Student: The target is an ENTH domain-containing protein, and the site mixes greasy and aromatic side chains with histidines and charged groups. How does a binder cover the nonpolar surface while satisfying its polar neighbors? The starting design is an 80-residue minibinder.

Target: MRGDWGGAGARPISPPLTSLLQTVSINKAINAQEVAVKEKHARTCILGTHHEKGAQTFWSVVNRLPLSGNAVLCWKFCHVFHKLLRDGHSNVLKDSVRYKNELSDMSRMWFSA

Starting binder: MKDKEILELLMEKVFEILKKVYRRMEEKGRPSEDLIRAYKQLKKDKKPRDFFFDEPEGEEEFEEDDEEEEIFRKLEEEDD

Tutor: Its first helix lays Leu10, Val14, Ile17, Leu18 and Val21 along a helical target surface that includes Trp75, Cys78, Leu85, Leu93 and Trp110. Its second helix meets the target's Trp75, His79 and His82. All the structures and binding effects we discuss are computed, not measured. Each mutant is compared with the parent, the best design so far.

Student: What happens with aspartate 65 to glutamate and glutamate 68 to asparagine?

Tutor: The pair is predicted to be tolerated, with no gain, so the parent stays. Asp65, in a binder loop, only grazes target Lys40, while Glu68 in the third helix rests against target His41. Neither new residue keeps a steady contact, which suggests that these interactions contribute little.

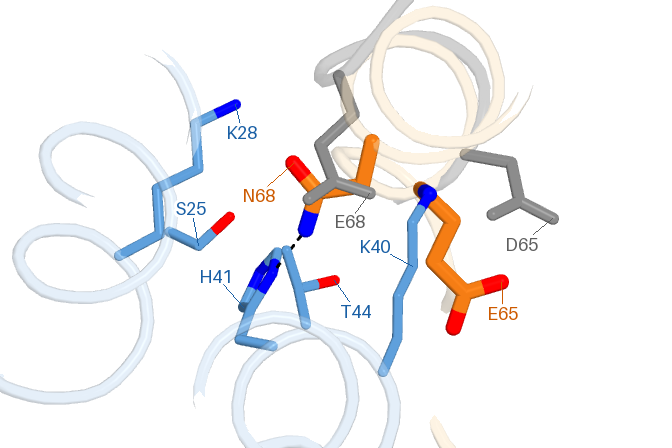
Aspartate 65 to glutamate and glutamate 68 to asparagine near target Lys40 and His41, with old side chains gray, new ones orange and target residues blue. These views use one predicted model apiece and draw its polar contacts as dashes; only those that persist from model to model count as bonds in the text.

Student: And isoleucine 6 to phenylalanine with tyrosine 39 to lysine?

Tutor: Predicted affinity is far lower, and the mutant is dropped. In the parent, first-helix Ile6 lies against target Leu93 and Val97, and second-helix Tyr39 against target Trp75. The mutant cannot be placed reliably, so its contacts are unknown. The phenyl ring may be too bulky, or lysine may be a poor partner for tryptophan, but the two effects cannot be separated.

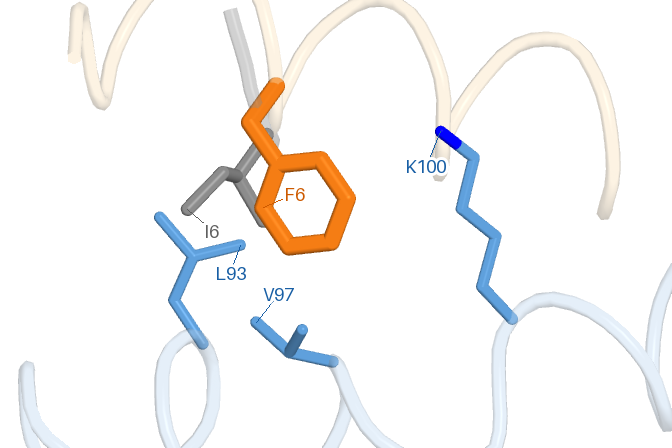
Isoleucine 6 to phenylalanine, with target Leu93, Val97 and Lys100.

Student: What about leucine 7 to tyrosine?

Tutor: This mutant is predicted to bind more tightly and becomes the parent. Tyr7, in the first helix, keeps leucine's contacts with target Leu85 and Leu93 and also reaches Arg86. A ring with a polar tip plausibly suits this border between greasy and charged surface. The binder also shifts, bringing its Phe51 against target Leu93, so the benefit need not be wholly local.

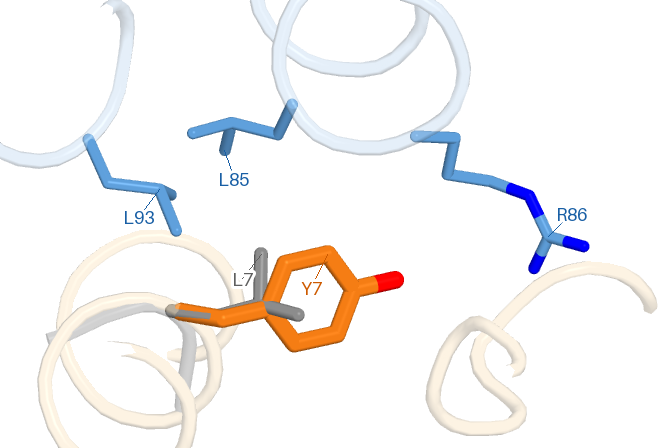
Leucine 7 to tyrosine, with target Leu85, Arg86 and Leu93.

Student: How does valine 21 to leucine fare alongside proline 31 to leucine?

Tutor: Predicted affinity is about the same, and neither is kept. Leu21 touches the same target residues as valine: Ala71, Cys74, Trp75 and Trp110. In the binder's loop, Leu31 gains a contact with target Trp75, and Arg30 forms a salt bridge with target Glu34. However, binder Ser32 and Asp34 lose contacts with the target loop spanning Glu34 to Ala36, so gains and losses may cancel.

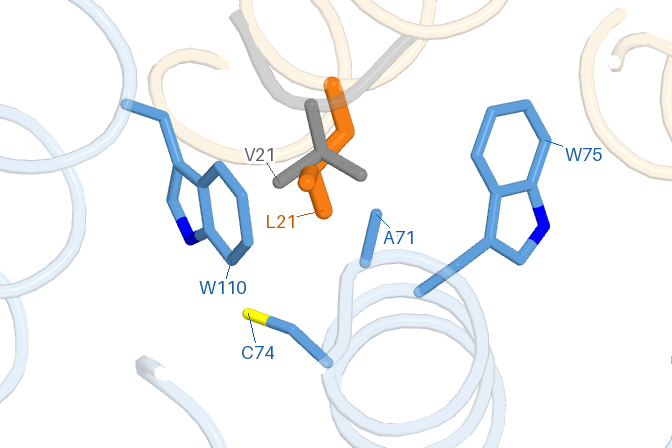
Valine 21 to leucine, with target Ala71, Cys74, Trp75 and Trp110.

Student: Suppose valine 21 to leucine comes with glycine 58 to aspartate instead?

Tutor: That is predicted to be neutral too, leaving the parent in place. Leu21 again keeps valine's partners, loop position 58 has no lasting contact either way, and binder Ser32 loses its hydrogen bond to the backbone of target Glu34. The nonpolar patch seems to accept a slightly larger side chain without rewarding it.

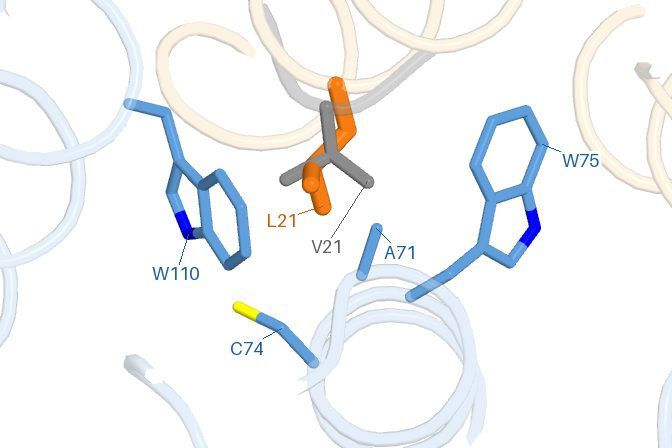
Valine 21 to leucine among target Ala71, Cys74, Trp75 and Trp110.

Student: What does aspartate 34 to leucine do?

Tutor: It is predicted to be tolerated, but is not carried forward. This second-helix position goes from touching target Val35 and Ala36 to touching Glu34, Val35 and Trp75. Leucine is a reasonable neighbor for tryptophan, but the hydrogen bond from binder Ser32 disappears, perhaps offsetting the added nonpolar contact.

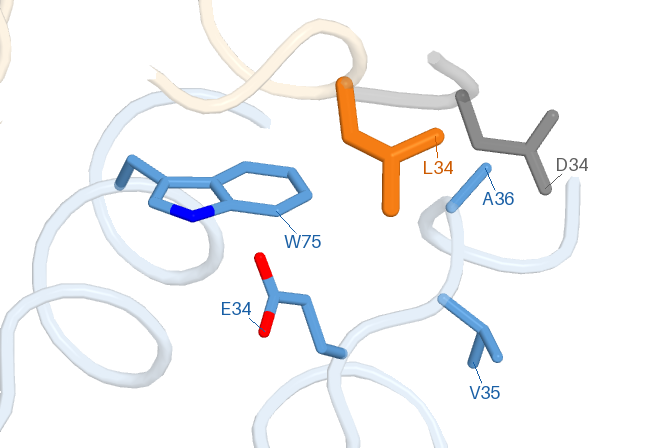
Aspartate 34 to leucine, with target Glu34, Val35, Ala36 and Trp75.

Student: And glutamine 41 to glutamate with leucine 42 to valine?

Tutor: Together they are predicted to be advantageous, and both enter the parent. In the second helix, Gln41 has no steady partner, whereas Glu41 hydrogen-bonds to target His79 and forms a salt bridge with target Lys83. Val42 keeps target His82 but gives up His79. As the binder resettles, its Asp34 bonds to the backbone of target Ala36 and its Ala38 meets His79. Charge pairing is an attractive explanation, though the smaller valine may also help the helix fit.

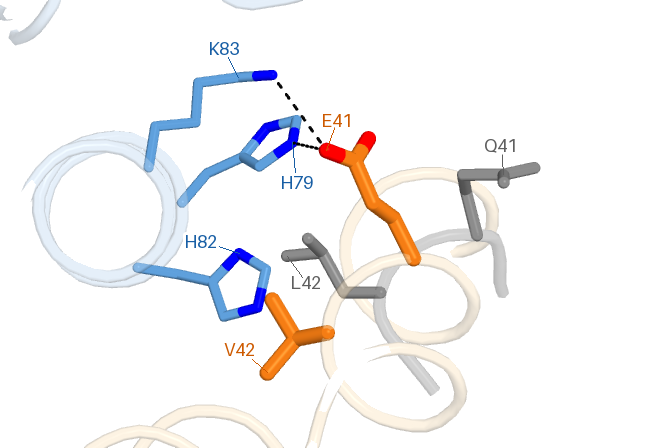
Glutamine 41 to glutamate and leucine 42 to valine, with target His79, His82 and Lys83.

Student: What about leucine 10 to serine plus lysine 20 to alanine?

Tutor: Predicted binding hardly changes, so the parent stands. Both sit in the first helix. Ser10 keeps target Leu85 but loses Leu93, Ser96 and Val97. Ala20 gives up a hydrogen bond to target Ser107 and lies against Trp110 and Phe111. The contacts do not explain why losing so much packing costs so little.

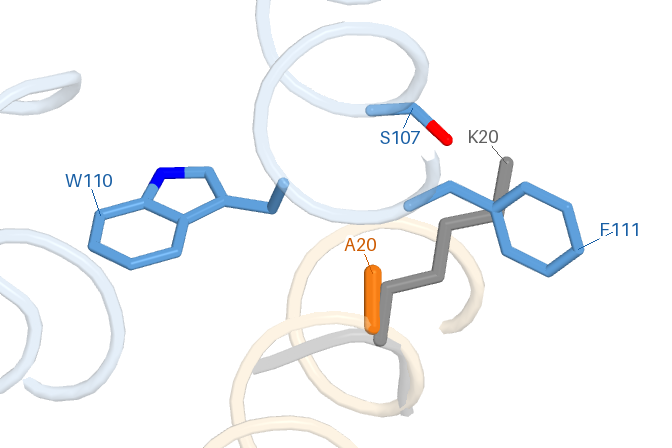
Lysine 20 to alanine, with target Ser107, Trp110 and Phe111.

Student: How do glutamate 61 to leucine and glutamate 76 to glutamine turn out?

Tutor: They are predicted to be tolerated and are not retained. Loop residue 61 loses its contact with target His50, and residue 76, in the fourth helix, has no stable partner before or after. A salt bridge appears between binder Asp3 and target Lys94, without evident net benefit.

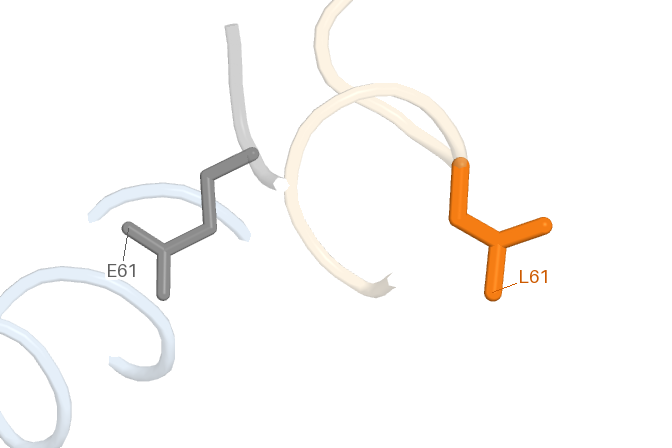
Glutamate 61 to leucine, with the old binder overlaid on the new pose and no target residue near enough to draw.

Student: And proline 31 to leucine with glutamate 61 to tyrosine?

Tutor: Predicted affinity is higher, making this the new parent. Neither new loop residue touches the target steadily, and the contact with target His50 is lost, so direct contacts do not explain it. The binder shifts and its Arg30 pairs with target Glu34, as in the earlier mutant containing Leu31. Removing proline might free that loop, but the earlier mutant shows no gain, and neither replacement can take the credit alone.

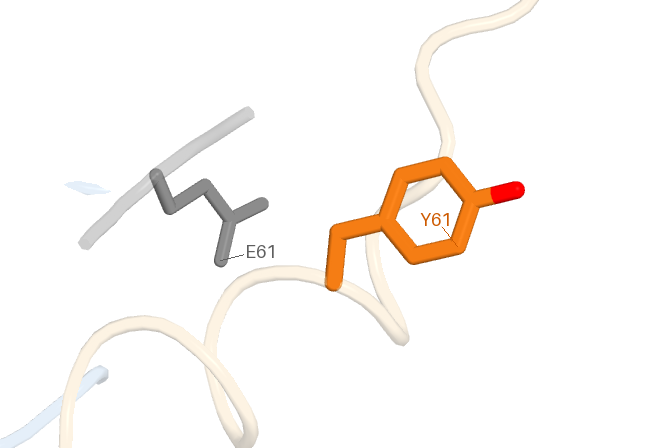
Glutamate 61 to tyrosine, with the old binder superimposed on the new pose and no target residue within drawing range.

Student: What comes of glutamate 59 to glutamine and glutamate 69 to histidine?

Tutor: The mutant is predicted to bind about as well as the parent, which stays. Position 59 in a loop and position 69 in the third helix lack persistent target contacts in either form. Removing their negative charges seems unimportant, even though binder Asp34 slips away from target Trp75.

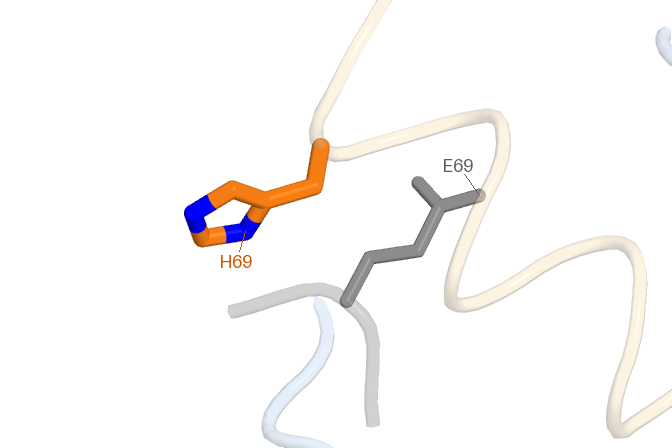
Glutamate 69 to histidine, with the old binder overlaid on the new pose and no target residue close enough to show.

Student: What about lysine 13 to arginine with arginine 24 to leucine?

Tutor: There is no real change in predicted affinity, and neither is adopted. On the first helix, Arg13 preserves lysine's contact with target Leu103 and its hydrogen bond to Ser104. Leu24 still leans on target Trp110 and adds Ala113, so it may substitute for the hydrocarbon part of arginine.

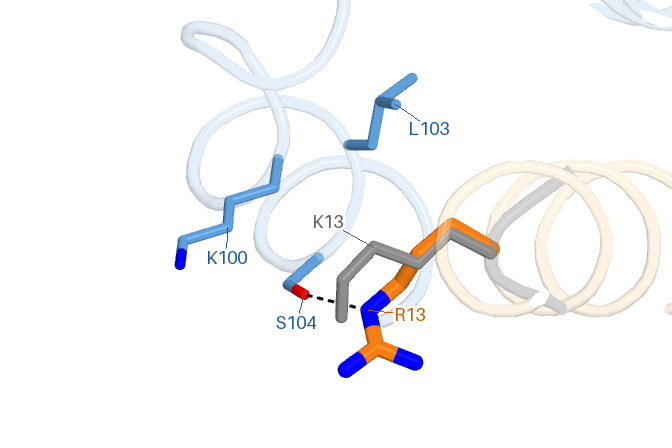
Lysine 13 to arginine, with target Lys100, Leu103 and Ser104.

Student: And tyrosine 7 to aspartate?

Tutor: It is predicted to be tolerated, though Tyr7 stays. In this parent, tyrosine touches target Leu85 and Leu93 but no longer Arg86. Aspartate keeps Leu93, loses Leu85 and forms a salt bridge with Arg86, while binder Glu78 pairs with target Lys40. Charge pairing may compensate for lost packing, so a ring does not appear essential here.

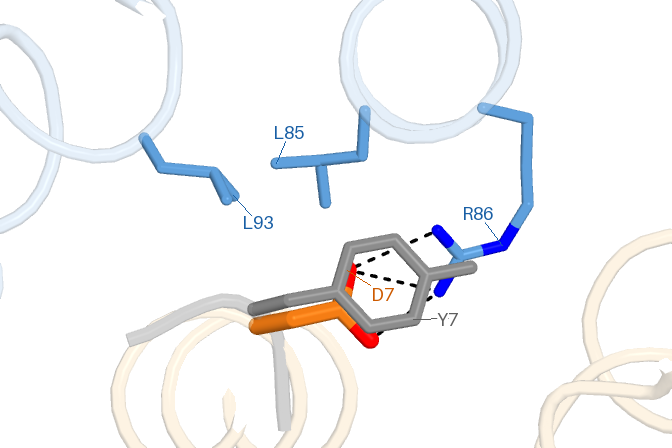
Tyrosine 7 to aspartate, with target Leu85, Arg86 and Leu93.

Student: How about valine 42 to asparagine with glutamate 59 to tyrosine?

Tutor: That pair is predicted to be severely damaging and is discarded. Asn42 touches target His79 in place of His82. Along the same helix, binder Asp34 loses target Trp75 and its bond to Ala36, and binder Ala38 loses His79. Since position 59 stays out of contact, I suspect that a polar amide where leucine or valine fits unseats the helix, although the pair does not isolate that effect.

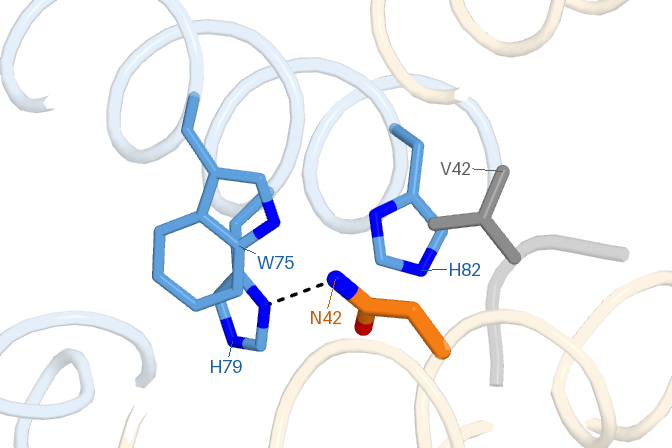
Valine 42 to asparagine, with target Trp75, His79 and His82.

Student: What does lysine 20 to tyrosine do?

Tutor: It is predicted to be advantageous and joins the parent. Tyrosine loses lysine's hydrogen bond to target Ser107 but still lies against Ser107, Trp110 and Phe111. A broad ring probably suits those aromatic neighbors better than a flexible, charged chain. In the shifted pose, binder Glu16 supplies a hydrogen bond to Ser107, and binder Arg24 reaches target Ala113.

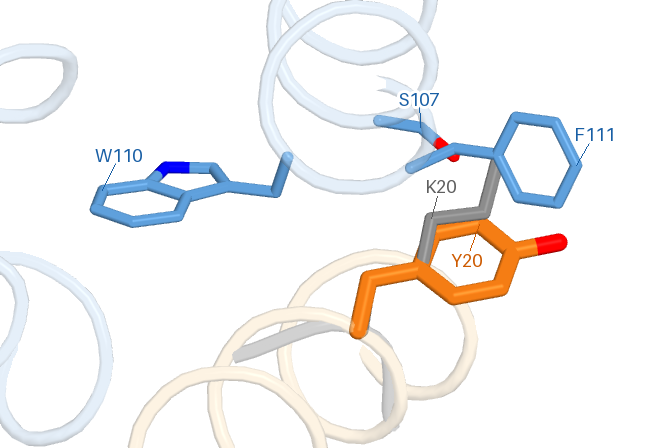
Lysine 20 to tyrosine, with target Ser107, Trp110 and Phe111.

Student: And methionine 25 to isoleucine?

Tutor: The mutant is predicted to bind much more weakly, so Met25 remains. Isoleucine keeps target Ala71 and even adds Trp75, but the binder moves: its Leu10 loses target Leu93, its Tyr20 loses Ser107, and its Ala38 loses Trp75. Isoleucine branches next to the backbone and may fit this end of the first helix less well than slender, flexible methionine.

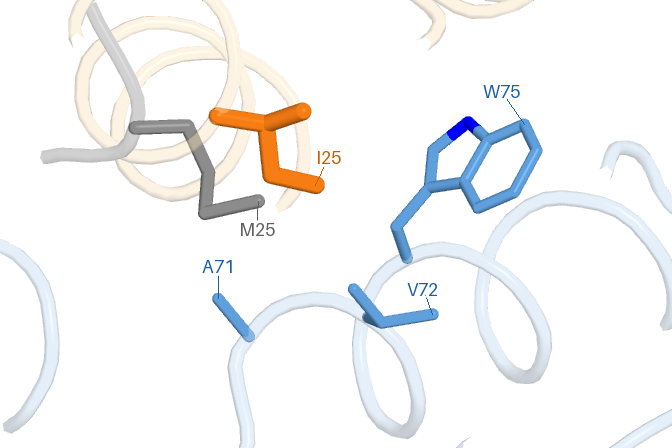
Methionine 25 to isoleucine, with target Ala71, Val72 and Trp75.

Student: What about lysine 13 to isoleucine?

Tutor: Predicted affinity is essentially unchanged, and the parent keeps lysine. Isoleucine holds the contact with target Leu103 but cannot make the side-chain hydrogen bond to Ser104. That bond seems dispensable, while lysine, arginine and isoleucine all offer Leu103 some hydrocarbon.

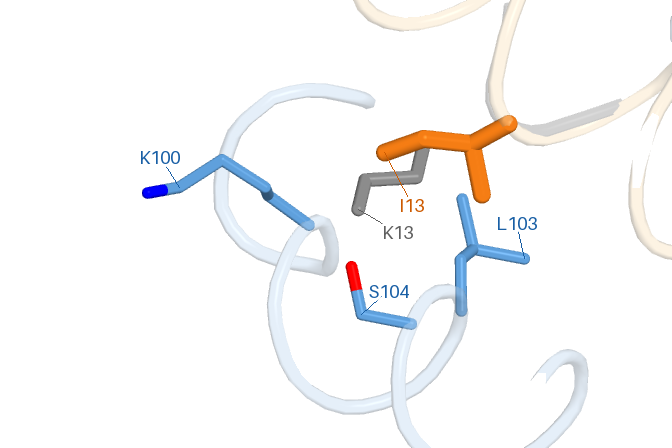
Lysine 13 to isoleucine, with target Lys100, Leu103 and Ser104.

Student: How does aspartate 34 to leucine fare with alanine 38 to threonine?

Tutor: Predicted affinity is much lower, and both are rejected. Leu34 keeps aspartate's neighbors but loses the hydrogen bond to the backbone of target Ala36. Thr38 adds a hydrogen bond to target Trp75, yet the pose shifts, and binder Val21 loses Trp75 while binder Glu16 loses its bond to target Ser107. Threonine may crowd a tight spot. Still, Leu34's earlier neutral result comes from a parent lacking the Ala36 bond, so either replacement could be responsible.

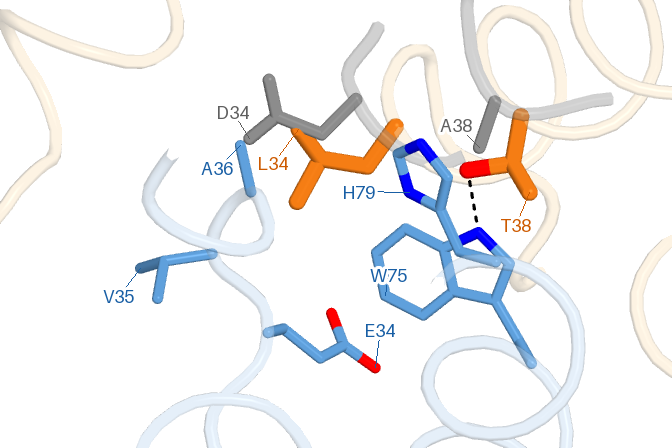
Aspartate 34 to leucine and alanine 38 to threonine, with target Val35, Ala36, Trp75 and His79.

Student: Which design comes out best overall?

Tutor: The parent carrying Tyr7, Tyr20, Leu31, Glu41, Val42 and Tyr61. It is predicted to bind far more tightly than the starting design, and its interface is modelled with confidence.

Final binder: MKDKEIYELLMEKVFEILKYVYRRMEEKGRLSEDLIRAYKEVKKDKKPRDFFFDEPEGEEYFEEDDEEEEIFRKLEEEDD

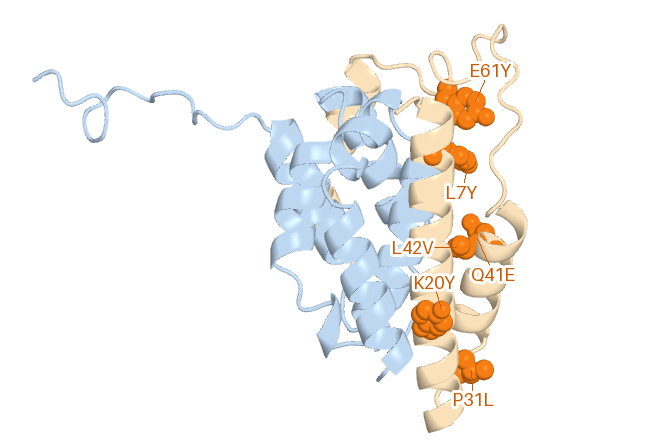
The whole final complex, with the target pale blue, the binder pale orange and side chains that differ from the start as orange spheres.

Student: So what does this target want from a binder?

Tutor: The predictions favor a first helix with a nonpolar face, including Ile6, Met11, Val14, Ile17, Leu18 and Val21, stretching from target Leu93 to Trp110. They favor tyrosine at binder position 20, beside target Trp110 and Phe111, and flexible methionine at 25. Binder position 7 takes tyrosine or aspartate, 13 accepts basic or aliphatic side chains, and 21 accepts valine or leucine.

On the second helix, the favored combination is Asp34 bonding to the target backbone, small Ala38 against target Trp75 and His79, acidic Glu41 facing target His79 and Lys83, and nonpolar Val42 on target His82. In the loops, Leu31 and Tyr61 are favored as a pair, for uncertain reasons.

The predictions argue against isoleucine at 25 and against three pairs: Phe6 with Lys39, Asn42 with Tyr59, and Leu34 with Thr38. They favor keeping both helices seated together over gaining one contact at the expense of several others.